Mutating a nanobody against a Microbacteriaceae AMP-binding enzyme

The target, an AMP-binding enzyme or possibly one domain of it: MERALASLPGCEACCAVALPDSKLGSIVAVVVEGDADALPTKAQMLGHLRAHLAPQFVPHRLYRAQLLPRTAGGKIRRAAVLDLVTAGEAVRL

The starting nanobody: QVQLQESGGGLVQPGGSLRLSCIASGRTFSILAVGWFRQVPGKERTFVSGIKFDTGSLYYVNSVKGRFTISRDRAKNTVYLQMNSLKPEDTAVYYCAALDLSSFDIYWGQGTQVTVSS

Co-folded model of the target and the binder:
């Protein structure tokens, strides 16, 4: 799912996380790195995901953040991205 | 790691029924969604039906609505596709696929042949 969204220009840096949900247990969200005016719209992102993924595999939510946390080697840290979302530091699209 | 095994394919006459099984093993508690896909030789694999475990949502391509039913047996780690009123155009190799929570990768089974012919 990350590779599916990353093929859309402007969404190359993104990370999937699982969020707790009181009704559903866990849901999947994707967080995209970038500013609102530099990123594709939510509709463009969803349209791209639906074109590349079966409907049951499309993420439940999309977020953006200015910067995704990385290791010293430059790899995005999934656990840190999850913390960023749960702390309210990512913008829900 | 998640491993998937399809079974239940075979030869059936038009109007007949088959039930496909997709049995998951490994880290099965981390699966969030499963889907059935089918492929005719020389063509791309296409979506048939899917289930999201988190929402309980069920999905069907229009051509199978009312004929196919996707279901889950949590105790057996199995997803079923009940295929009724089968038509020759349903002939394909059927694959199951699962979305894994830990990697967010999609894992595929090896497929099971369904043939609908007189």

The site centres on the target's Ala54, Pro55, Gln56 and Phe57, which meet all three CDRs and the nanobody's framework residues Phe37 and Phe47. CDR3 also reaches the target strand from Ala16 to Ala18, along with Met1, Arg3, Val28 and Arg78. Numbering is sequential along each chain and follows no antibody scheme. All structures and outcomes here are model predictions, not experimental results.

Each candidate is made from the baseline, meaning the best design so far. Mutated residues always belong to the binder, and the residues they touch to the target.

Candidate 1 changes glycine 35 to tyrosine and phenylalanine 104 to tyrosine. Gly35 grazes Gln56 and Phe57, while Phe104 in CDR3 lies against Ala16, Val17, Ala18, Val28 and Arg78. This variant is predicted to be a weaker binder than the baseline. No reliable pose emerges. Crowding near Phe57 or a hydroxyl on a mostly nonpolar patch could be responsible.

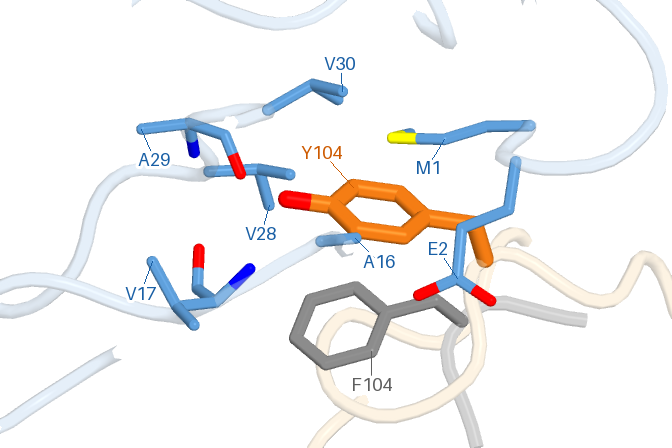
Phenylalanine 104 (gray) to tyrosine (orange), overlaid on the earlier pose, with target residues including Ala16, Val17 and Val28 in blue. Only one of the repeated predictions is pictured each time, with dashes for its possible hydrogen bonds; the text goes by what most predictions agree on, which may be fewer bonds.

Candidate 2 changes alanine 97 to valine, where CDR3 rests against Phe57. This form is expected to grip the target less tightly. It cannot be placed with confidence, which suggests there is little room beside Phe57 for a branched side chain.

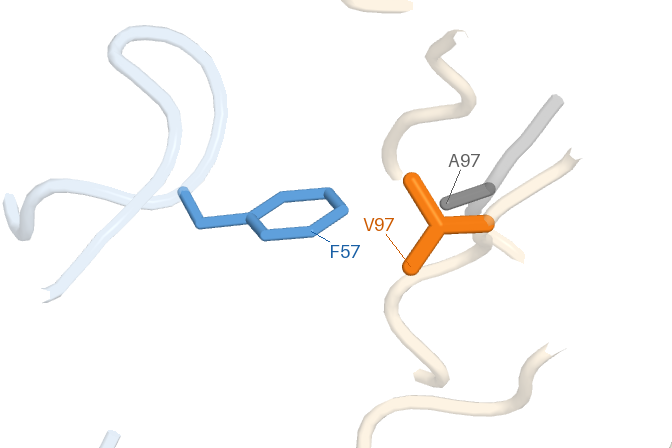
Alanine 97 to valine beside target Phe57.

Candidate 3 changes glycine 35 to tyrosine and alanine 98 to tyrosine. Both original residues brush Phe57, and Gly35 also Gln56. The pair is modelled as an affinity-reducing change. The pose is uncertain, plausibly because large rings take space that Phe57 needs.

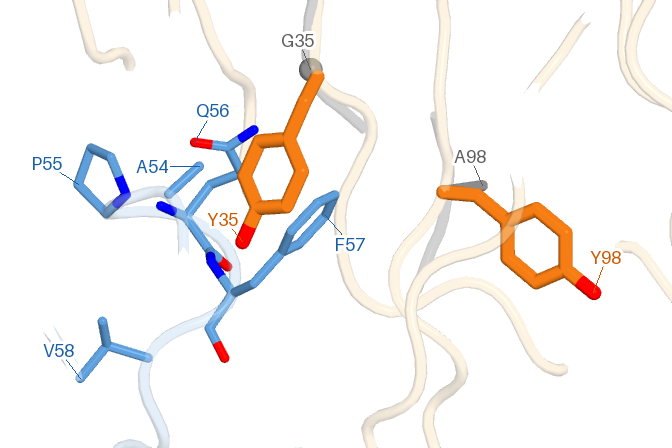
Glycine 35 and alanine 98 to tyrosine, overlaid on the earlier pose near target Gln56 and Phe57.

Candidate 4 changes aspartate 54 to glycine in CDR2, where the aspartate lightly touches Leu24, Ser26 and Ile27. This is a stronger predicted binder and becomes the baseline. Gly54 still skims Leu24 and Ser26, and binder Lys52 gains a hydrogen bond to the backbone of target Val58. Losing the charge or gaining flexibility may let the loop settle better.

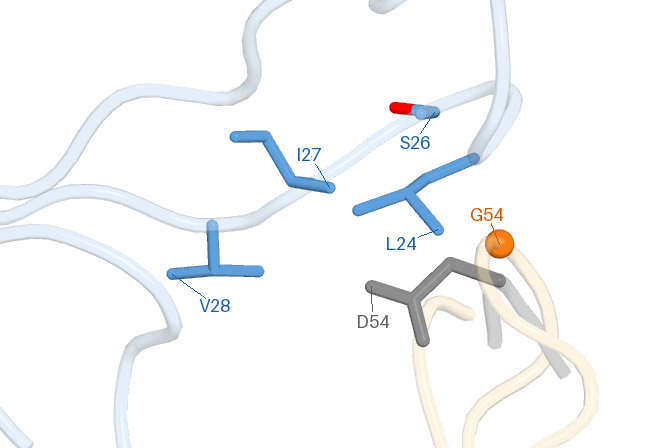
Aspartate 54 to glycine near target Leu24, Ser26 and Ile27.

Candidate 5 changes lysine 52 to leucine, and leucine 32, alanine 97 and leucine 99 to tyrosine. Lys52 contacts Gln56 and Val58, Leu32 meets Val28, Ala97 now only grazes Phe57, and Leu99 lies against Met1 and Phe57. This form is predicted to grip far less tightly. It has no dependable pose. Bulk at 97 is a suspect, given candidate 2, but any of the four could contribute.

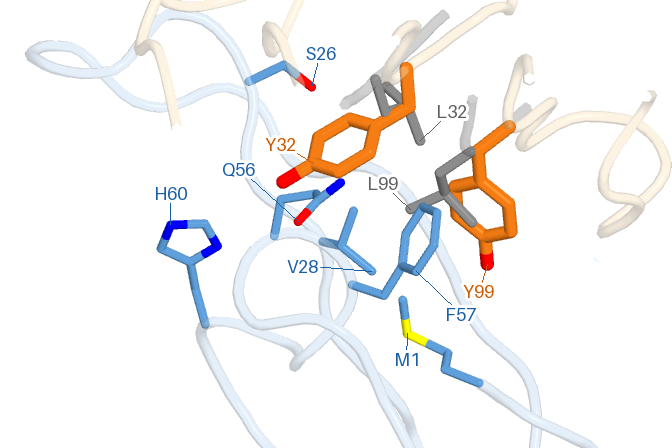
Leucines 99 and 32 to tyrosine near target Met1, Val28 and Phe57.

Candidate 6 changes valine 34 to alanine and aspartate 100 to serine. Val34 brushes Gln56 and Phe57, and Asp100 has no consistent partner. The pair enhances computed affinity and is carried forward. Neither position gains a contact, although binder Ala97 again sits against Phe57. The benefit may come indirectly from loop shape, and neither mutation can be credited alone.

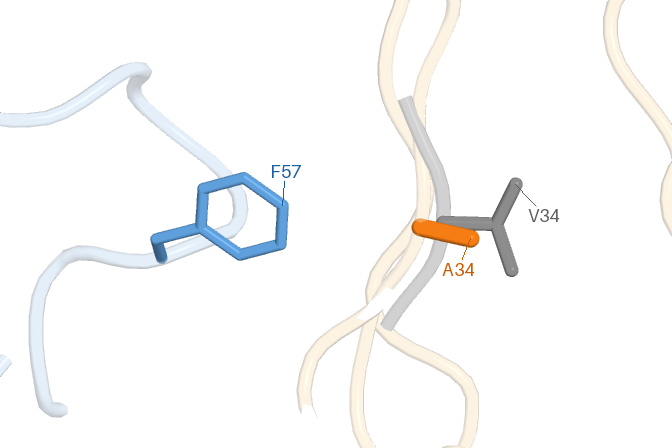
Valine 34 to alanine near target Phe57.

Candidate 7 changes alanine 34 to tyrosine and glycine 54 to serine. Ala34 skims Gln56 and Phe57, and Gly54 skims Leu24, Gly25 and Ser26. The variant is predicted to be a much weaker binder. Yet the Tyr34 backbone hydrogen bonds to Gln56, Ser54 meets Ile27, and binder Leu101 meets Ala18. These added contacts do not explain the loss.

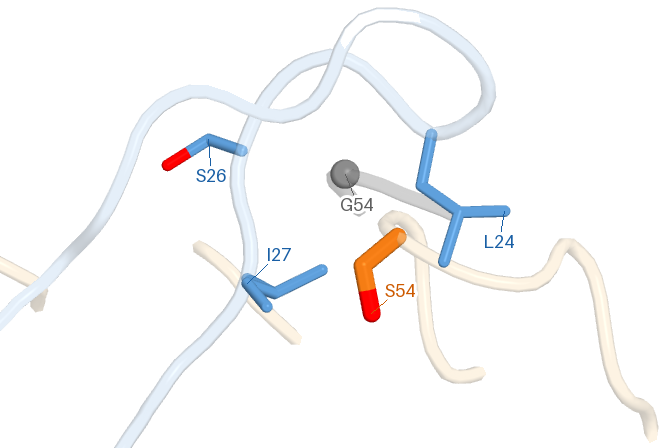
Glycine 54 to serine near target Leu24, Ser26 and Ile27.

Candidate 8 changes alanine 34 to histidine, tyrosine 59 to valine, phenylalanine 104 to tryptophan and isoleucine 106 to tyrosine. Ala34 borders Gln56 and Phe57, Tyr59 covers Pro55 and Gln56, Phe104 occupies the patch around Val17, and Ile106 touches Phe57. The modelled grip is far looser. No clear pose results, perhaps because three side chains grow at a close-fitting surface while another loses its ring.

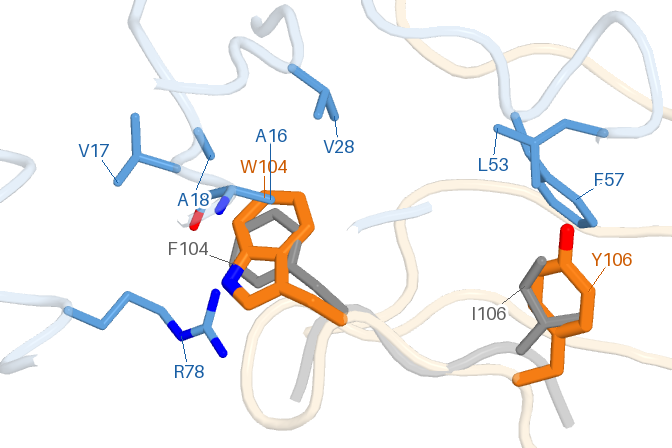
Phenylalanine 104 to tryptophan and isoleucine 106 to tyrosine near target Val17, Phe57 and Arg78.

Candidate 9 changes alanine 33 to serine, where CDR1 presses against Gln56 and Phe57. The change is predicted to be affinity-neutral and is not kept. Ser33 retains both contacts and adds a hydrogen bond to the Gln56 backbone, which may only repay the cost of stripping water from the hydroxyl.

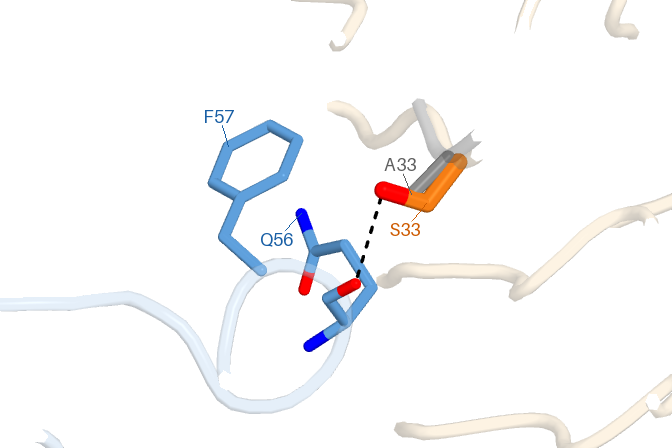
Alanine 33 to serine beside target Gln56 and Phe57.

Candidate 10 changes lysine 52 to serine. The lysine lies along Gln56 and hydrogen bonds to the Val58 backbone. Predicted binding is about the same, so the baseline stays. Ser52 hardly reaches Gln56, but the backbone of binder Ala34 gains a hydrogen bond to that residue, possibly compensating.

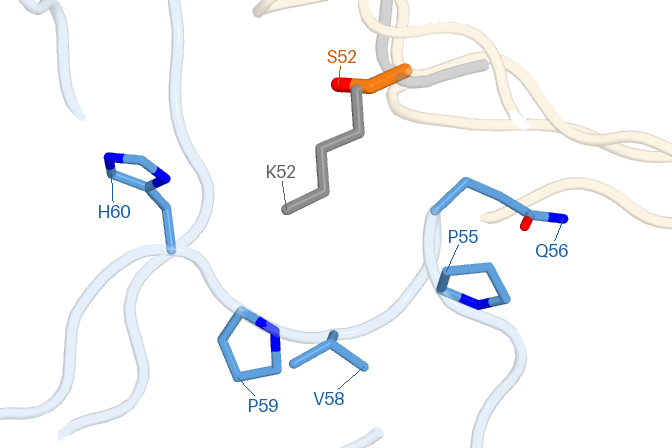
Lysine 52 to serine near target Gln56 and Val58.

Candidate 11 changes alanine 33 to serine, lysine 52 to isoleucine, leucine 101 to glutamine and aspartate 105 to glutamate. Ala33 touches Gln56 and Phe57, Lys52 touches Gln56 and Val58, Leu101 grazes Ala18, and Asp105 has no stable contact in this baseline. This form is expected to grip more tightly, and all four mutations are kept.

Ser33 bonds to the Gln56 backbone, Ile52 fits against Gln56 and His60, Gln101 rests on Ala18, and Glu105 forms a salt bridge with Arg3. Glutamate's extra methylene plausibly helps it reach, though this candidate cannot separate the four contributions.

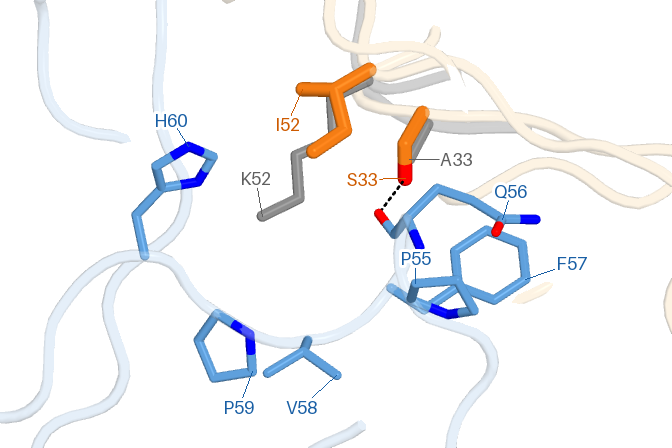
Lysine 52 to isoleucine and alanine 33 to serine near target Gln56, Phe57 and His60.

Candidate 12 changes leucine 32 to phenylalanine and leucine 58 to threonine. Leu32 in CDR1 sits on Val28, while Leu58 in CDR2 makes no lasting contact. The pair reduces predicted affinity. Phe32 reaches Ile27 as well as Val28, and Thr58 stays unengaged, so the contacts offer no clear cause.

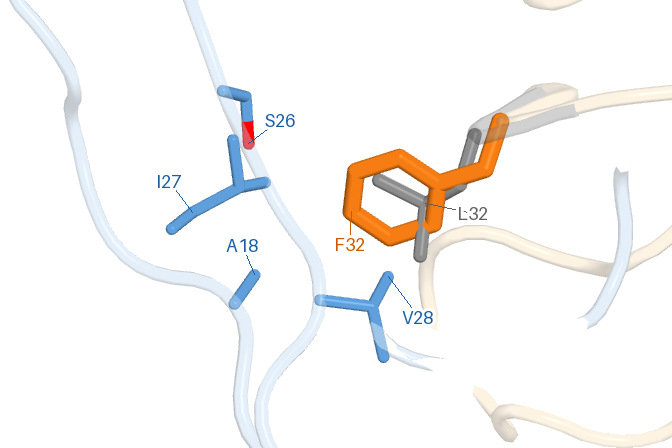
Leucine 32 to phenylalanine near target Ile27 and Val28.

Candidate 13 changes serine 33 to histidine, isoleucine 51 to tyrosine, threonine 55 to tyrosine and glutamate 105 to glutamine. Ser33 engages Gln56 and Phe57, Ile51 brushes Gln56, Thr55 touches His60, and Glu105 pairs with Arg3. The variant is a far weaker predicted binder. Its placement is unreliable, with crowding around Gln56 and the lost charge both plausible causes.

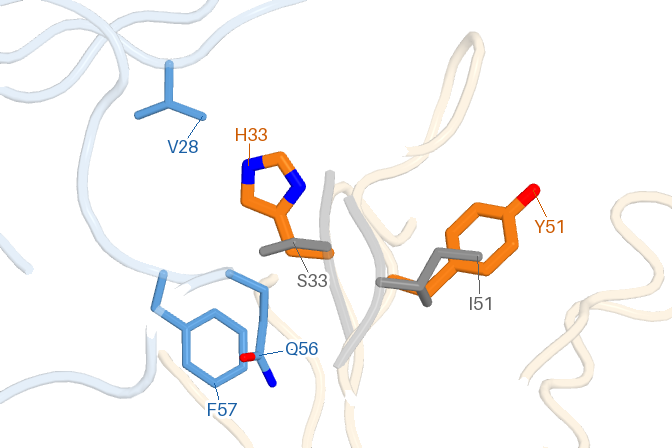
Serine 33 to histidine and isoleucine 51 to tyrosine near target Val28, Gln56 and Phe57.

Candidate 14 changes phenylalanine 29 to serine and leucine 32 to phenylalanine. Phe29 has no regular partner, and Leu32 contacts Val28. This form is modelled as gripping less tightly. Phe32 touches Ile27, Val28 and His60, while binder Gln101 trades its Ala18 contact for a hydrogen bond to Ser26, hinting at an unhelpful local rearrangement.

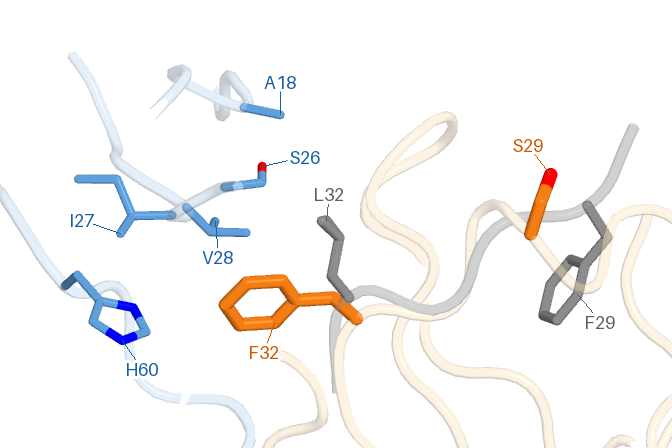
Leucine 32 to phenylalanine and phenylalanine 29 to serine, with target Ile27, Val28 and His60.

Candidate 15 changes only leucine 32 to phenylalanine, at the same Val28 contact. On its own, this reduces computed affinity. The ring meets Ala18 and Val28. Its partners differ in all three candidates that carry it, suggesting a poorer fit than leucine that may also underlie the other two losses.

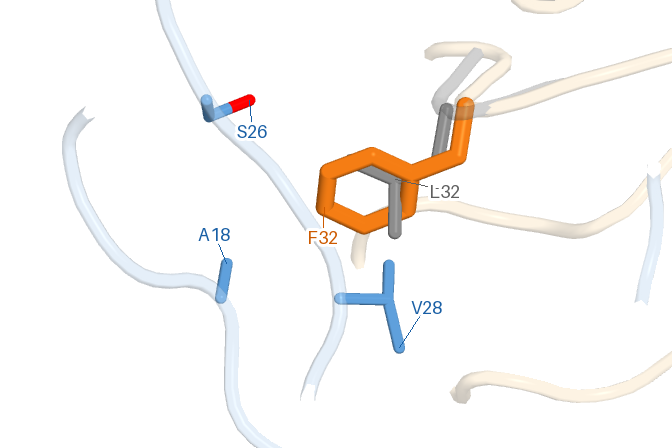
Leucine 32 to phenylalanine near target Ala18, Ser26 and Val28.

Candidate 16 changes serine 57 to lysine and glutamine 101 to leucine. Ser57 in CDR2 has no persistent contact, and Gln101 in CDR3 rests on Ala18. The variant is predicted to be a weaker binder. Lys57 finds no partner and Leu101 scarcely reaches Ala18, so the weakened contact may matter, although the added charge could too.

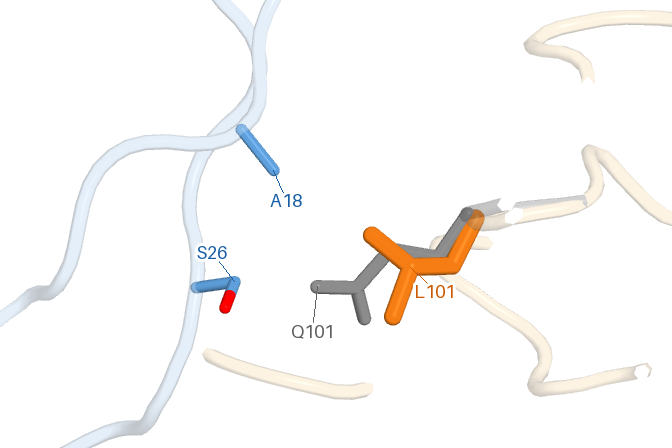
Glutamine 101 to leucine near target Ala18 and Ser26.

Candidate 17 changes threonine 55 to glycine and glutamine 101 to leucine, at contacts with His60 and Ala18 respectively. The expected grip is looser. Gly55 leaves His60 and only brushes Leu24, while Leu101 again just grazes Ala18. Either loss of packing could be responsible.

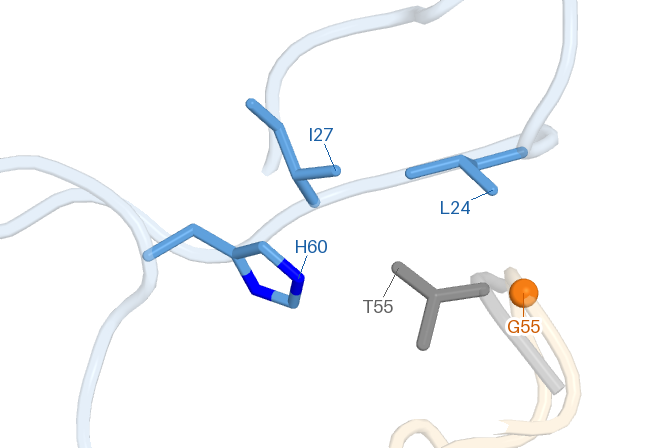
Threonine 55 to glycine near target Leu24, Ile27 and His60.

Candidate 18 changes leucine 32 to isoleucine, isoleucine 52 to leucine, glutamine 101 to glutamate and isoleucine 106 to aspartate. Leu32 touches Val28, Ile52 touches Gln56 and His60, Gln101 meets Ala18, and Ile106 meets Phe57. The set sharply reduces predicted affinity. No trustworthy pose remains. Charges beside nonpolar Phe57 and Ala18 are likely costly, though neither is tested alone.

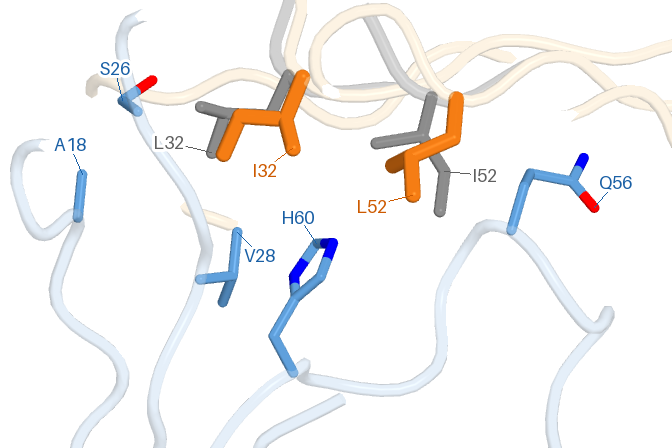
Isoleucine 52 to leucine and leucine 32 to isoleucine near target Val28, Gln56 and His60.

Candidate 19 changes isoleucine 52 back to lysine, where the isoleucine lies against Gln56 and His60. This is a weaker predicted binder than the baseline. Lysine keeps Gln56 and recovers the Val58 hydrogen bond but loses His60. Since serine earlier matched lysine and neither packs against His60, that contact plausibly gives isoleucine its advantage.

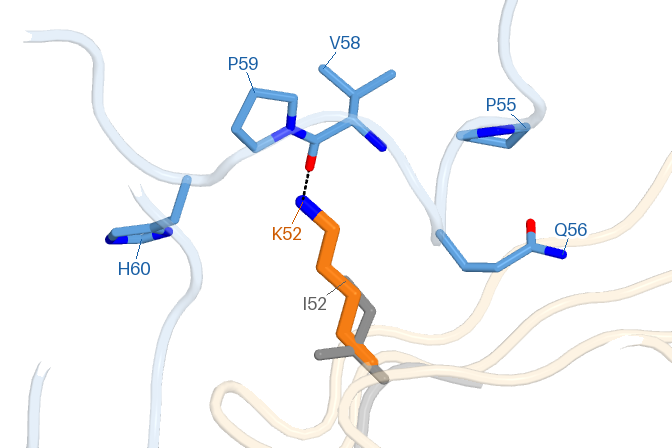
Isoleucine 52 to lysine near target Gln56, Val58 and His60.

The best design overall is candidate 11: QVQLQESGGGLVQPGGSLRLSCIASGRTFSILSAGWFRQVPGKERTFVSGIIFGTGSLYYVNSVKGRFTISRDRAKNTVYLQMNSLKPEDTAVYYCAALSQSSFEIYWGQGTQVTVSS

It carries Gly54 from candidate 4, Ala34 and Ser100 from candidate 6, and its own Ser33, Ile52, Gln101 and Glu105. It is predicted to bind far better than the start, with moderate confidence in the modelled interface.

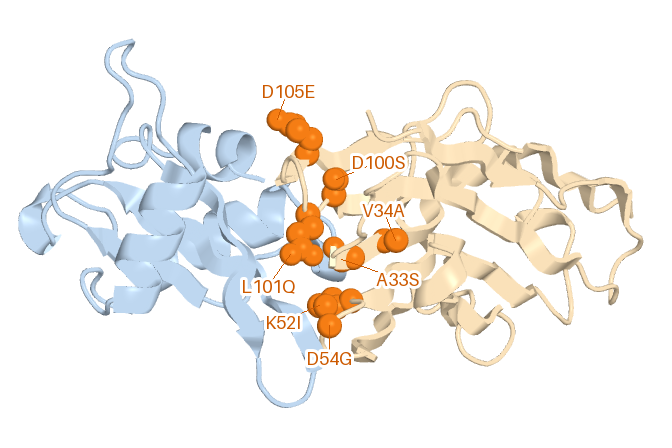
The final complex, with the target pale blue, the binder pale orange and side chains that differ from the start as orange spheres.

For this target, the predictions favor a close nonpolar fit around its Phe57, supplied by binder Phe37, Leu99, Ile106 and a small Ala97. The binder's aromatic Phe47 and Tyr59 cover the target from Ala54 to Gln56, and its Phe104 covers Ala16 to Ala18. Single mutations support leucine over phenylalanine at 32, isoleucine over lysine at 52, glycine over aspartate at 54 and alanine over valine at 97. Glutamine at 101 against Ala18, threonine at 55 against His60 and glutamate at 105 opposite Arg3 have support only from combinations. Position 33 accepts alanine or serine.

The predictions disfavor combinations that put large rings at binder positions 33 to 35 or 97 to 99, or an acid beside target Phe57. They also give no automatic reward for extra contacts or hydrogen bonds, so choose side chains that fit the space available.